Side-chain changes in a minibinder against a VOC domain-containing protein

The target, a VOC domain-containing protein, is modelled with this sequence: MAAPTPPGAVLETALYVDDLDAAARFYGDIVGLREHQRAPGRHLFMRAETAMLMLFVAEATEEPSEGKFPVPPHGARGPGHVCFRISPGETEAWARHLAAHDVTVEADFHWPNGVRSLYVRDPAQNSVEFAEAKLWDFDT

The starting design is a 66-residue minibinder: RPLTRKEQAKLAWKLARAVFDGDDVEKNIAKLKELAANSTSKDVREYAADILRKHENGELQWWLFK

This is the structural model for those sequences.
């Protein structure tokens, strides 16, 4: 029996936060994602170009769903990580943009393949990276 | 005892989900109206009001509860 076609992309991923307003300011106003929807005390769903960033309050999702849609529980503690793909040639503009919003750049360096990464922290101390798709040879 | 703001937020989401599912709709709408009017959390009042508006307009969507 043949295996299915491997997935083409990450459609959605989650990070866990405590303060949804602070998260909305960071991921919306600073990073530029579009707010899709939120539920107070539970979640904030943000749209990137081709993927969803799902921000959850961990304790709000740790119990089984009681509704029609049997969404399994989840919740993680400690810092997560996400990397946003940025437009080619815009890494320095991102460094200036982050600095202009008083976001500390925790690390700023070039990998051996020449691609630069910027690392910052979100308000919940999740690790947030910005890099061009060339980091992983996408766009080639 | 009175519900905390966090407990009110959890309740609001559960009520919205129940209304979407068609469970005890009239009863749960009444509870959402009470939260929209009287919750001690502005975020909960605004959320409950938004859910009520969407329900009335046929605009509740499944992804609100993902």
């Amino acid at each position: 029996m043949a295996a299915p076609t491997p997935p083409g992309a990450v459609l959605e991923t989650a990070l866990y936060v405590d303060d949804l307003d602070a998260a909305a300011r960071f991921y919306g106003d600073i990073v530029g994602l579009r707010e899709h929807q939120r539920a107070p005390g539970r979640h904030l769903f943000m749209r990137a170009e081709t993927a969803m960033l799902m921000l959850f309050v961990a304790e709000a999702t740790e119990e089984p769903s009681e509704g029609k849609f049997p969404v399994p529980p989840h919740g993680a503690r400690g810092p997560g990580h996400v990397c946003f793909r940025i437009s080619p040639g815009e890494t320095e503009a991102w460094a200036r943009h982050l600095a202009a919003h008083d976001v500390t750049v925790e690390a700023d360096f070039h990998w051996p393949n020449g691609v630069r990464s910027l690392y910052v922290r979100d308000p919940a101390q999740n690790s947030v990276e910005f890099a061009e798709a060339k980091l992983w040879d996408f766009d080639t | 005892r009175p519900l905390t703001r966090k407990e009110q937020a959890k309740l609001a989401w559960k009520l919205a989900r129940a209304v979407f599912d068609g469970d005890d709709v009239e009863k749960n709408i009444a509870k959402l109206k009470e939260l929209a009017a009287n919750s001690t959390s502005k975020d909960v009042r605004e959320y409950a009001a938004d859910i009520l508006r969407k329900h009335e307009n046929g605009e509740l969507q499944w992804w609100l509860f993902k």

The site includes the target's strand and loop residues from His36 to Phe45, nearby Glu12 and Met54, and a stretch from Glu59 to Val71. The binder meets it with helix 1, helix 3 and its C-terminal loop. All structures and effects on binding described here are computed, not measured.

Step 1 combines p.Tyr47Arg in binder helix 3 with p.Leu64Phe in the terminal loop. Tyr47 rests against target Ala39 and Pro40, and Leu64 against target Gln37. The pair is predicted to impair binding, so the starting design stays. The variant cannot be placed reliably; losing the aromatic cover over Pro40 is one possible cause.

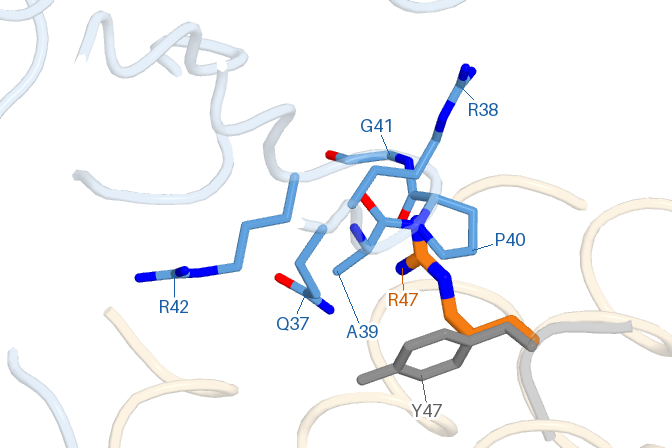
The p.Tyr47Arg change, overlaid on the earlier pose near target Ala39 and Pro40, with the old side chain gray, the new one orange and target residues blue. These views use one predicted model apiece and draw its polar contacts as dashes; the text counts only contacts that most of the models share.

Step 2 makes p.Trp13Leu in helix 1, where tryptophan lies against target Arg42. This is expected to enhance affinity, and the variant becomes the best design so far. Leucine touches both Ala39 and Arg42 of the target, suggesting that a smaller side chain fits more closely. Binder Phe65 gains contact with target Phe69, and binder Lys66 with target Met54, although binder Arg17 now sits near the like-charged target Arg42.

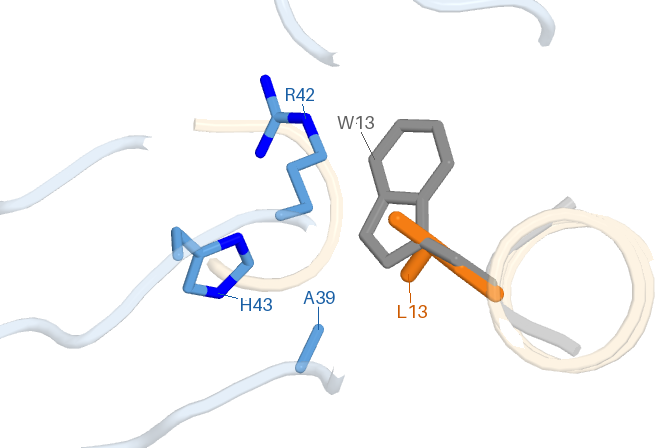
The p.Trp13Leu change beside target Ala39, Arg42 and His43.

In step 3, p.Asp43Trp in helix 3 accompanies p.Trp62Met in the loop. Asp43 touches target Pro40 close to the negative target Asp21, while Trp62 contacts target Phe69. Binding is predicted to diminish sharply, and neither change is kept. No dependable bound arrangement emerges. Crowding at position 43 or loss of the ring at 62 could be responsible.

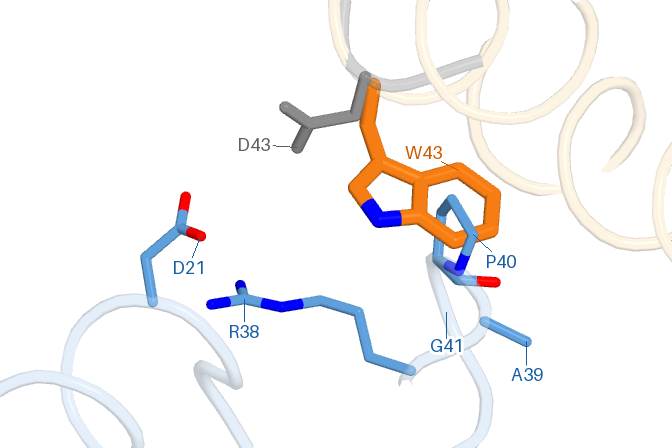
The p.Asp43Trp change, overlaid on the earlier pose near target Asp21 and Pro40.

Step 4, p.Phe65Tyr, adds a hydroxyl to a loop residue that contacts target Gly67 and Phe69 and makes a backbone hydrogen bond to target Ser65. The change is predicted to improve binding and is carried forward. Tyrosine still touches Gly67 and Phe69, and it now also meets target Lys68 and hydrogen-bonds to its backbone. The hydroxyl probably anchors the ring to this target loop.

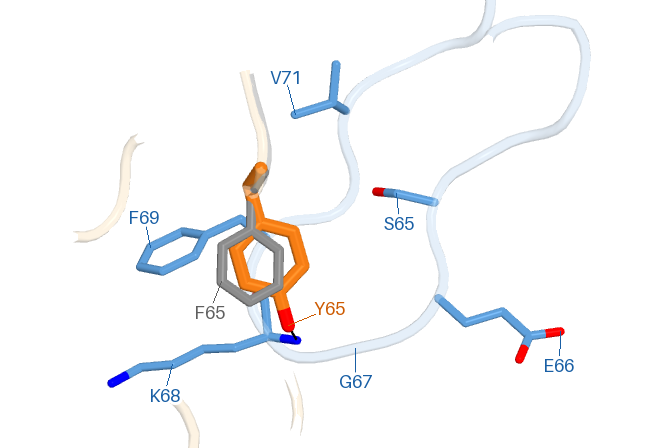
The p.Phe65Tyr change with target Gly67, Lys68 and Phe69.

Step 5 pairs p.Leu13Met with p.Trp63Ile. Leu13 contacts target Ala39 and Arg42, and the loop residue Trp63 covers target His36 and Gln37. Together they are expected to reduce affinity greatly, and both are discarded. Methionine preserves the leucine contacts, whereas isoleucine leaves His36 and Gln37 for target Phe45. That points to the missing indole, although the changes are not tested separately.

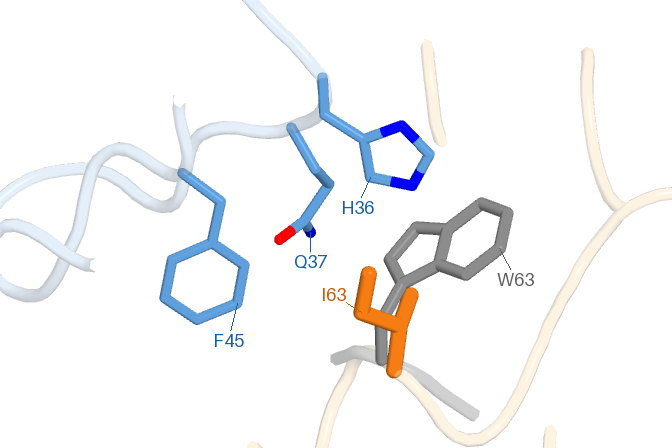
The p.Trp63Ile change among target His36, Gln37 and Phe45.

Step 6 introduces p.Arg17His in helix 1, replacing the positive charge near target Arg42. It is predicted to impair binding, so arginine stays. Histidine only grazes target Glu66, while binder Leu13 loses contact with target Ala39 and binder Asp43 with target Pro40. These losses may outweigh any relief from repulsion.

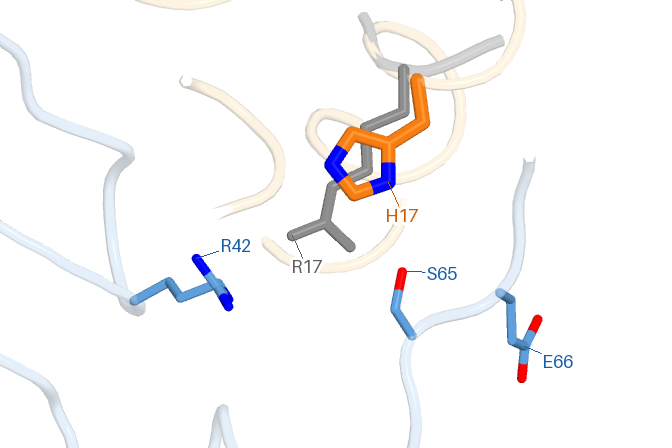
The p.Arg17His change near target Arg42, Ser65 and Glu66.

Step 7 brings together p.Asp43Ala and p.Leu64Met. Asp43 lies by target Pro40 and Asp21, and Leu64 now only brushes target Gln37, Arg42 and His43. This combination is predicted to boost binding, and both changes enter the best design so far. Ala43 touches Pro40 lightly, Met64 is as marginal as leucine, and binder Asp21 gains a backbone hydrogen bond to target Lys68. Removing a carboxylate near the target's own Asp21 is a plausible reason, but a contribution from methionine cannot be excluded.

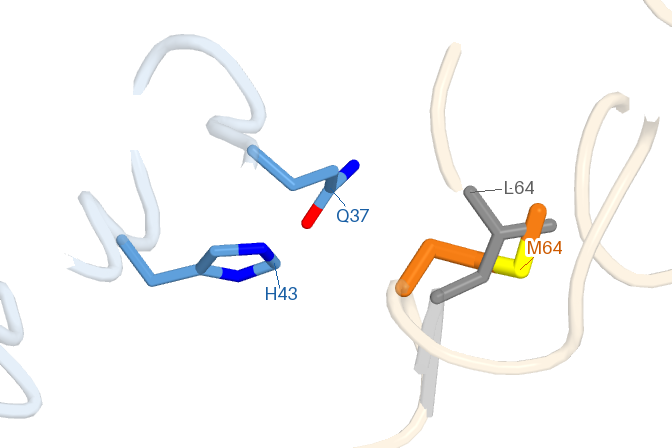
The p.Leu64Met change beside target Gln37 and His43.

Step 8 tests p.Arg17Gln, near target Arg42, with p.Lys31Gln, at a helix 2 position without lasting target contact. Affinity is expected to stay about the same, and the pair is not adopted. Neither glutamine engages the target steadily. Binder Lys14 gains a salt bridge to target Glu66 while binder Asp21 loses its new hydrogen bond, so gains and losses may cancel.

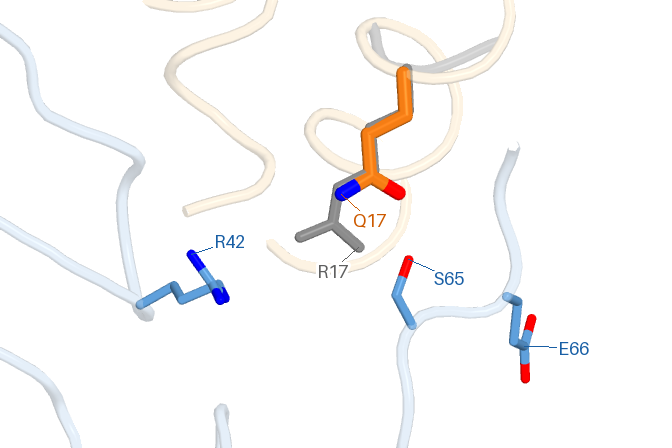
The p.Arg17Gln change with target Arg42, Ser65 and Glu66.

In step 9, p.Phe20Trp enlarges a helix 1 ring resting on target Phe69, and p.Ala43Trp enlarges the residue skimming target Pro40. The two are predicted to impair binding severely and are dropped. The model finds no trustworthy placement. Both variants carrying Trp43 fare badly, which suggests limited room there, though each contains a second change.

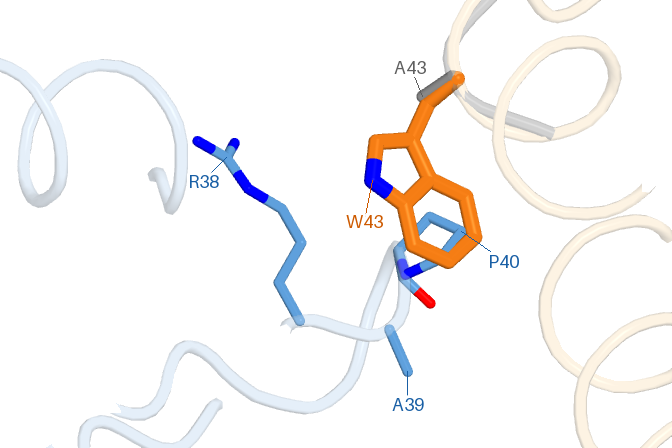
The p.Ala43Trp change, overlaid on the earlier pose near target Arg38, Ala39 and Pro40.

Step 10 applies p.Arg17Asp and p.Asp21Glu to helix 1. Arg17 neighbours target Arg42, while binder Asp21 touches target Lys68 and hydrogen-bonds with its backbone. The changes are expected to reduce affinity substantially, leaving the best design so far in place. The new contacts are uncertain. The longer glutamate might disrupt the bonding to Lys68, or Asp17 might repel target Glu66.

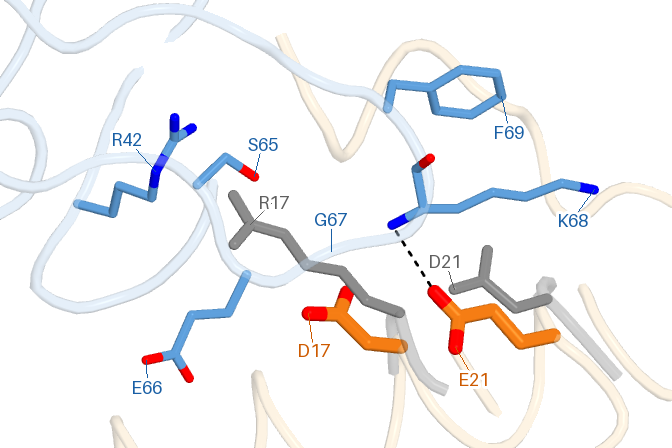
The p.Asp21Glu and p.Arg17Asp changes near target Arg42, Glu66 and Lys68.

Step 11 makes p.Leu13Phe, where leucine leans on target Arg42. This is predicted to diminish binding, and leucine is retained. The ring reaches target Ala39 as well as Arg42, but binder Tyr65 loses its contact with target Gly67 and its hydrogen bond to target Lys68. Aromatic bulk here may shift the binder enough to disturb its terminal loop.

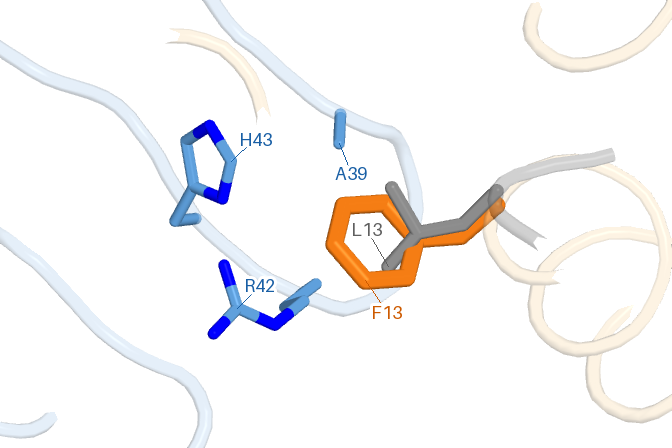
The p.Leu13Phe change beside target Ala39, Arg42 and His43.

Step 12 alters the loop with p.Met64Glu and p.Tyr65Phe. Met64 lightly touches target Gln37, Arg42 and His43; Tyr65 contacts target Gly67 and Phe69 and bonds to the Lys68 backbone. Binding is predicted to be greatly impaired, and the variant is set aside. Its position on the target is unresolved. Phenylalanine lacks the bonding hydroxyl, and a charge at 64 may add a desolvation cost.

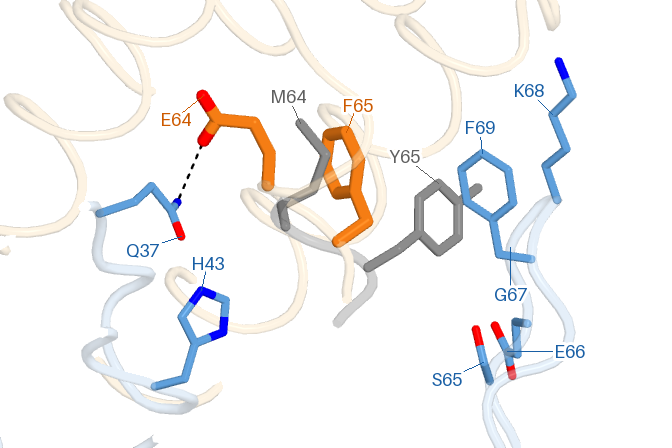
The p.Tyr65Phe and p.Met64Glu changes with target Gln37, His43, Lys68 and Phe69.

Step 13 is p.Lys66Arg, at the binder's C terminus. Lysine forms a salt bridge with target Glu12, makes a backbone hydrogen bond to target Arg42, and lies against target Phe45 and Met54. Predicted binding is essentially unchanged, so lysine stays. Arginine keeps all these interactions except the one with Met54, suggesting that either long, positive side chain serves.

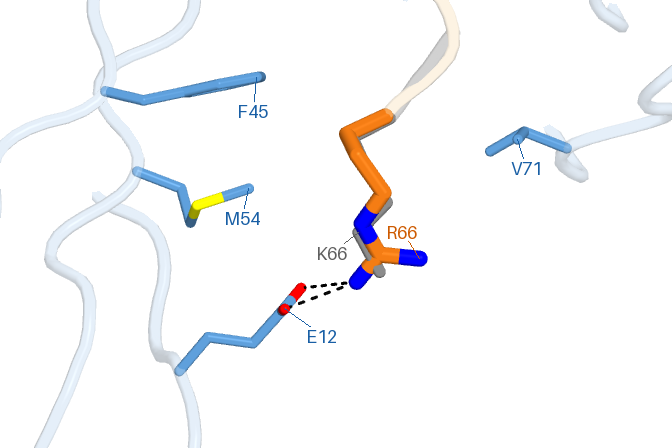
The p.Lys66Arg change among target Glu12, Phe45 and Met54.

Step 14 couples p.Met64Phe, at the loose contact with target Gln37, Arg42 and His43, to p.Tyr65Phe, at the contact with target Gly67 through Phe69. The pair is expected to reduce affinity markedly and is not kept. Phe64 settles against Gln37, but Phe65 leaves the target loop and only grazes Arg42. This fits an anchoring role for the hydroxyl, although the ring at 64 may also contribute.

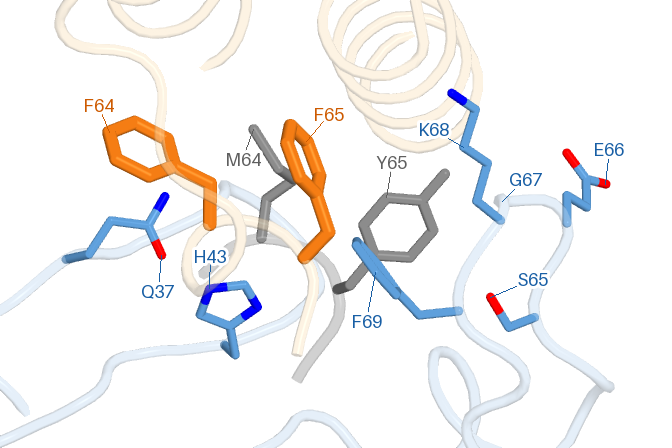
The p.Tyr65Phe and p.Met64Phe changes near target Gln37, Gly67, Lys68 and Phe69.

Step 15 combines p.Arg5Glu in helix 1, p.Lys33Glu in helix 2, and p.Trp62Phe and p.Lys66Arg in the loop. Of the old residues, only Lys66 now engages the target steadily, at Glu12, Arg42, Phe45 and Met54. The set is predicted to improve binding and is carried forward whole. Arg66 behaves as in step 13, the other three make no lasting contact, and binder Trp63 gains a hydrogen bond to target His36. That bond may help, but the changed residues' own contacts do not explain the result.

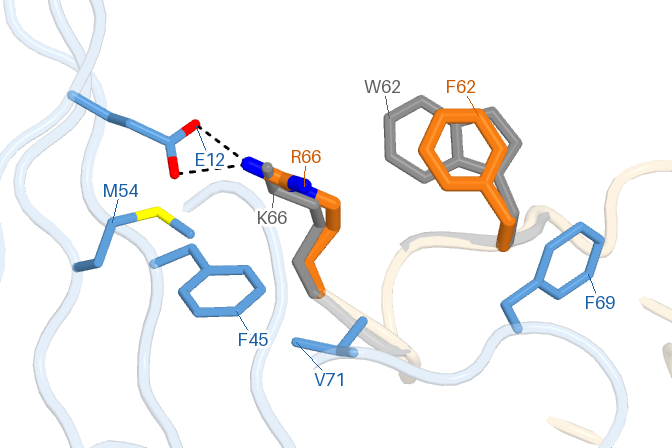
The p.Lys66Arg and p.Trp62Phe changes with target Glu12, Phe45 and Phe69.

Step 16 makes p.Leu13Arg and p.Arg17Val, a helical turn apart. Leu13 touches target Arg42, and Arg17 holds a like charge near it. These changes are expected to enhance affinity, and both join the best design so far. Arg13 lies along target Ala39 and Arg42 and hydrogen-bonds to the backbone of target Pro40, which binder Val44 now touches. Val17 just reaches target Gly67. Arginine's flexible stem may supply leucine-like packing while its tip adds a bond, though removing the charge at 17 could also matter.

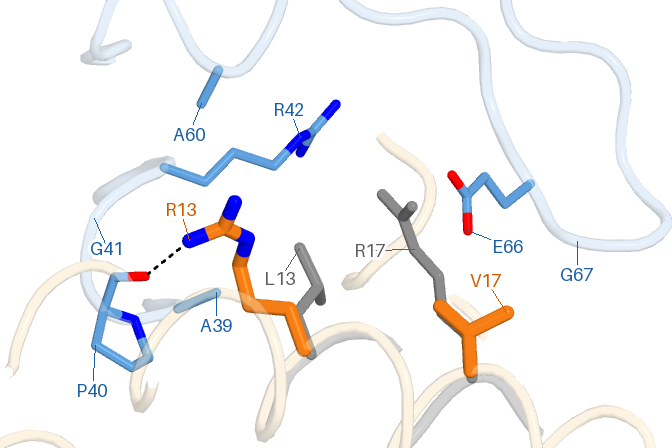
The p.Leu13Arg and p.Arg17Val changes near target Ala39, Pro40, Arg42 and Gly67.

Step 17 tries p.Arg13Phe with p.Arg66Lys. Arg13 engages target Ala39, Pro40 and Arg42, and Arg66 engages target Glu12, Arg42 and Phe45. The pair is predicted to diminish binding and is rejected. Phe13 keeps the packing but lacks the Pro40 hydrogen bond; binder Val44 and Tyr47 lose contact with target Pro40 and Arg38, respectively. Lys66 retains arginine's contacts and regains target Met54. Given steps 11 and 13, phenylalanine is the likelier cause.

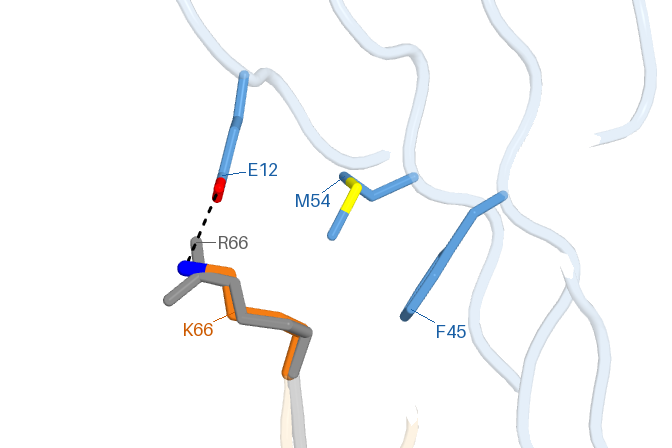
The p.Arg66Lys change beside target Glu12, Phe45 and Met54.

The best design overall comes from step 16: RPLTEKEQAKLARKLAVAVFDGDDVEKNIAKLEELAANSTSKAVREYAADILRKHENGELQFWMYR

It carries p.Arg5Glu, p.Trp13Arg, p.Arg17Val, p.Lys33Glu, p.Asp43Ala, p.Trp62Phe, p.Leu64Met, p.Phe65Tyr and p.Lys66Arg. Together these are predicted to improve binding greatly over the start, and the interface is modelled with confidence.

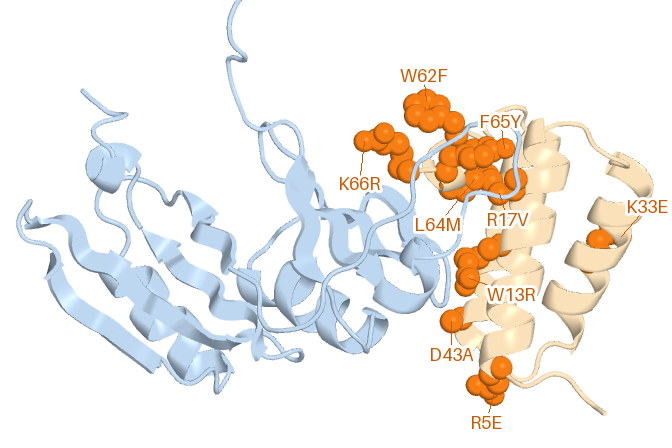
The whole final complex, with the target pale blue, the binder pale orange and side chains that differ from the start as orange spheres.

Against this target, the predictions favor a terminal loop with tryptophan at 63 over target His36 and Gln37, tyrosine at 65 bonded to the target Lys68 backbone, and lysine or arginine at 66 paired with target Glu12. At binder position 13 they favor a non-aromatic side chain along target Ala39 and Arg42: leucine or, better, arginine accompanied by valine at 17. The modelled interface also uses binder Lys6 against target Glu59, binder Phe20 and Asp21 against target Phe69 and Lys68, and binder Ala9, Val44 and Tyr47 around target Pro40, although none of these is varied alone.

The predictions disfavor aromatic rings at binder position 13, histidine at 17 and loss of the hydroxyl at 65. More tentatively, since the evidence comes from combined changes, they favor alanine over aspartate or tryptophan at 43, and methionine over glutamate or phenylalanine at 64.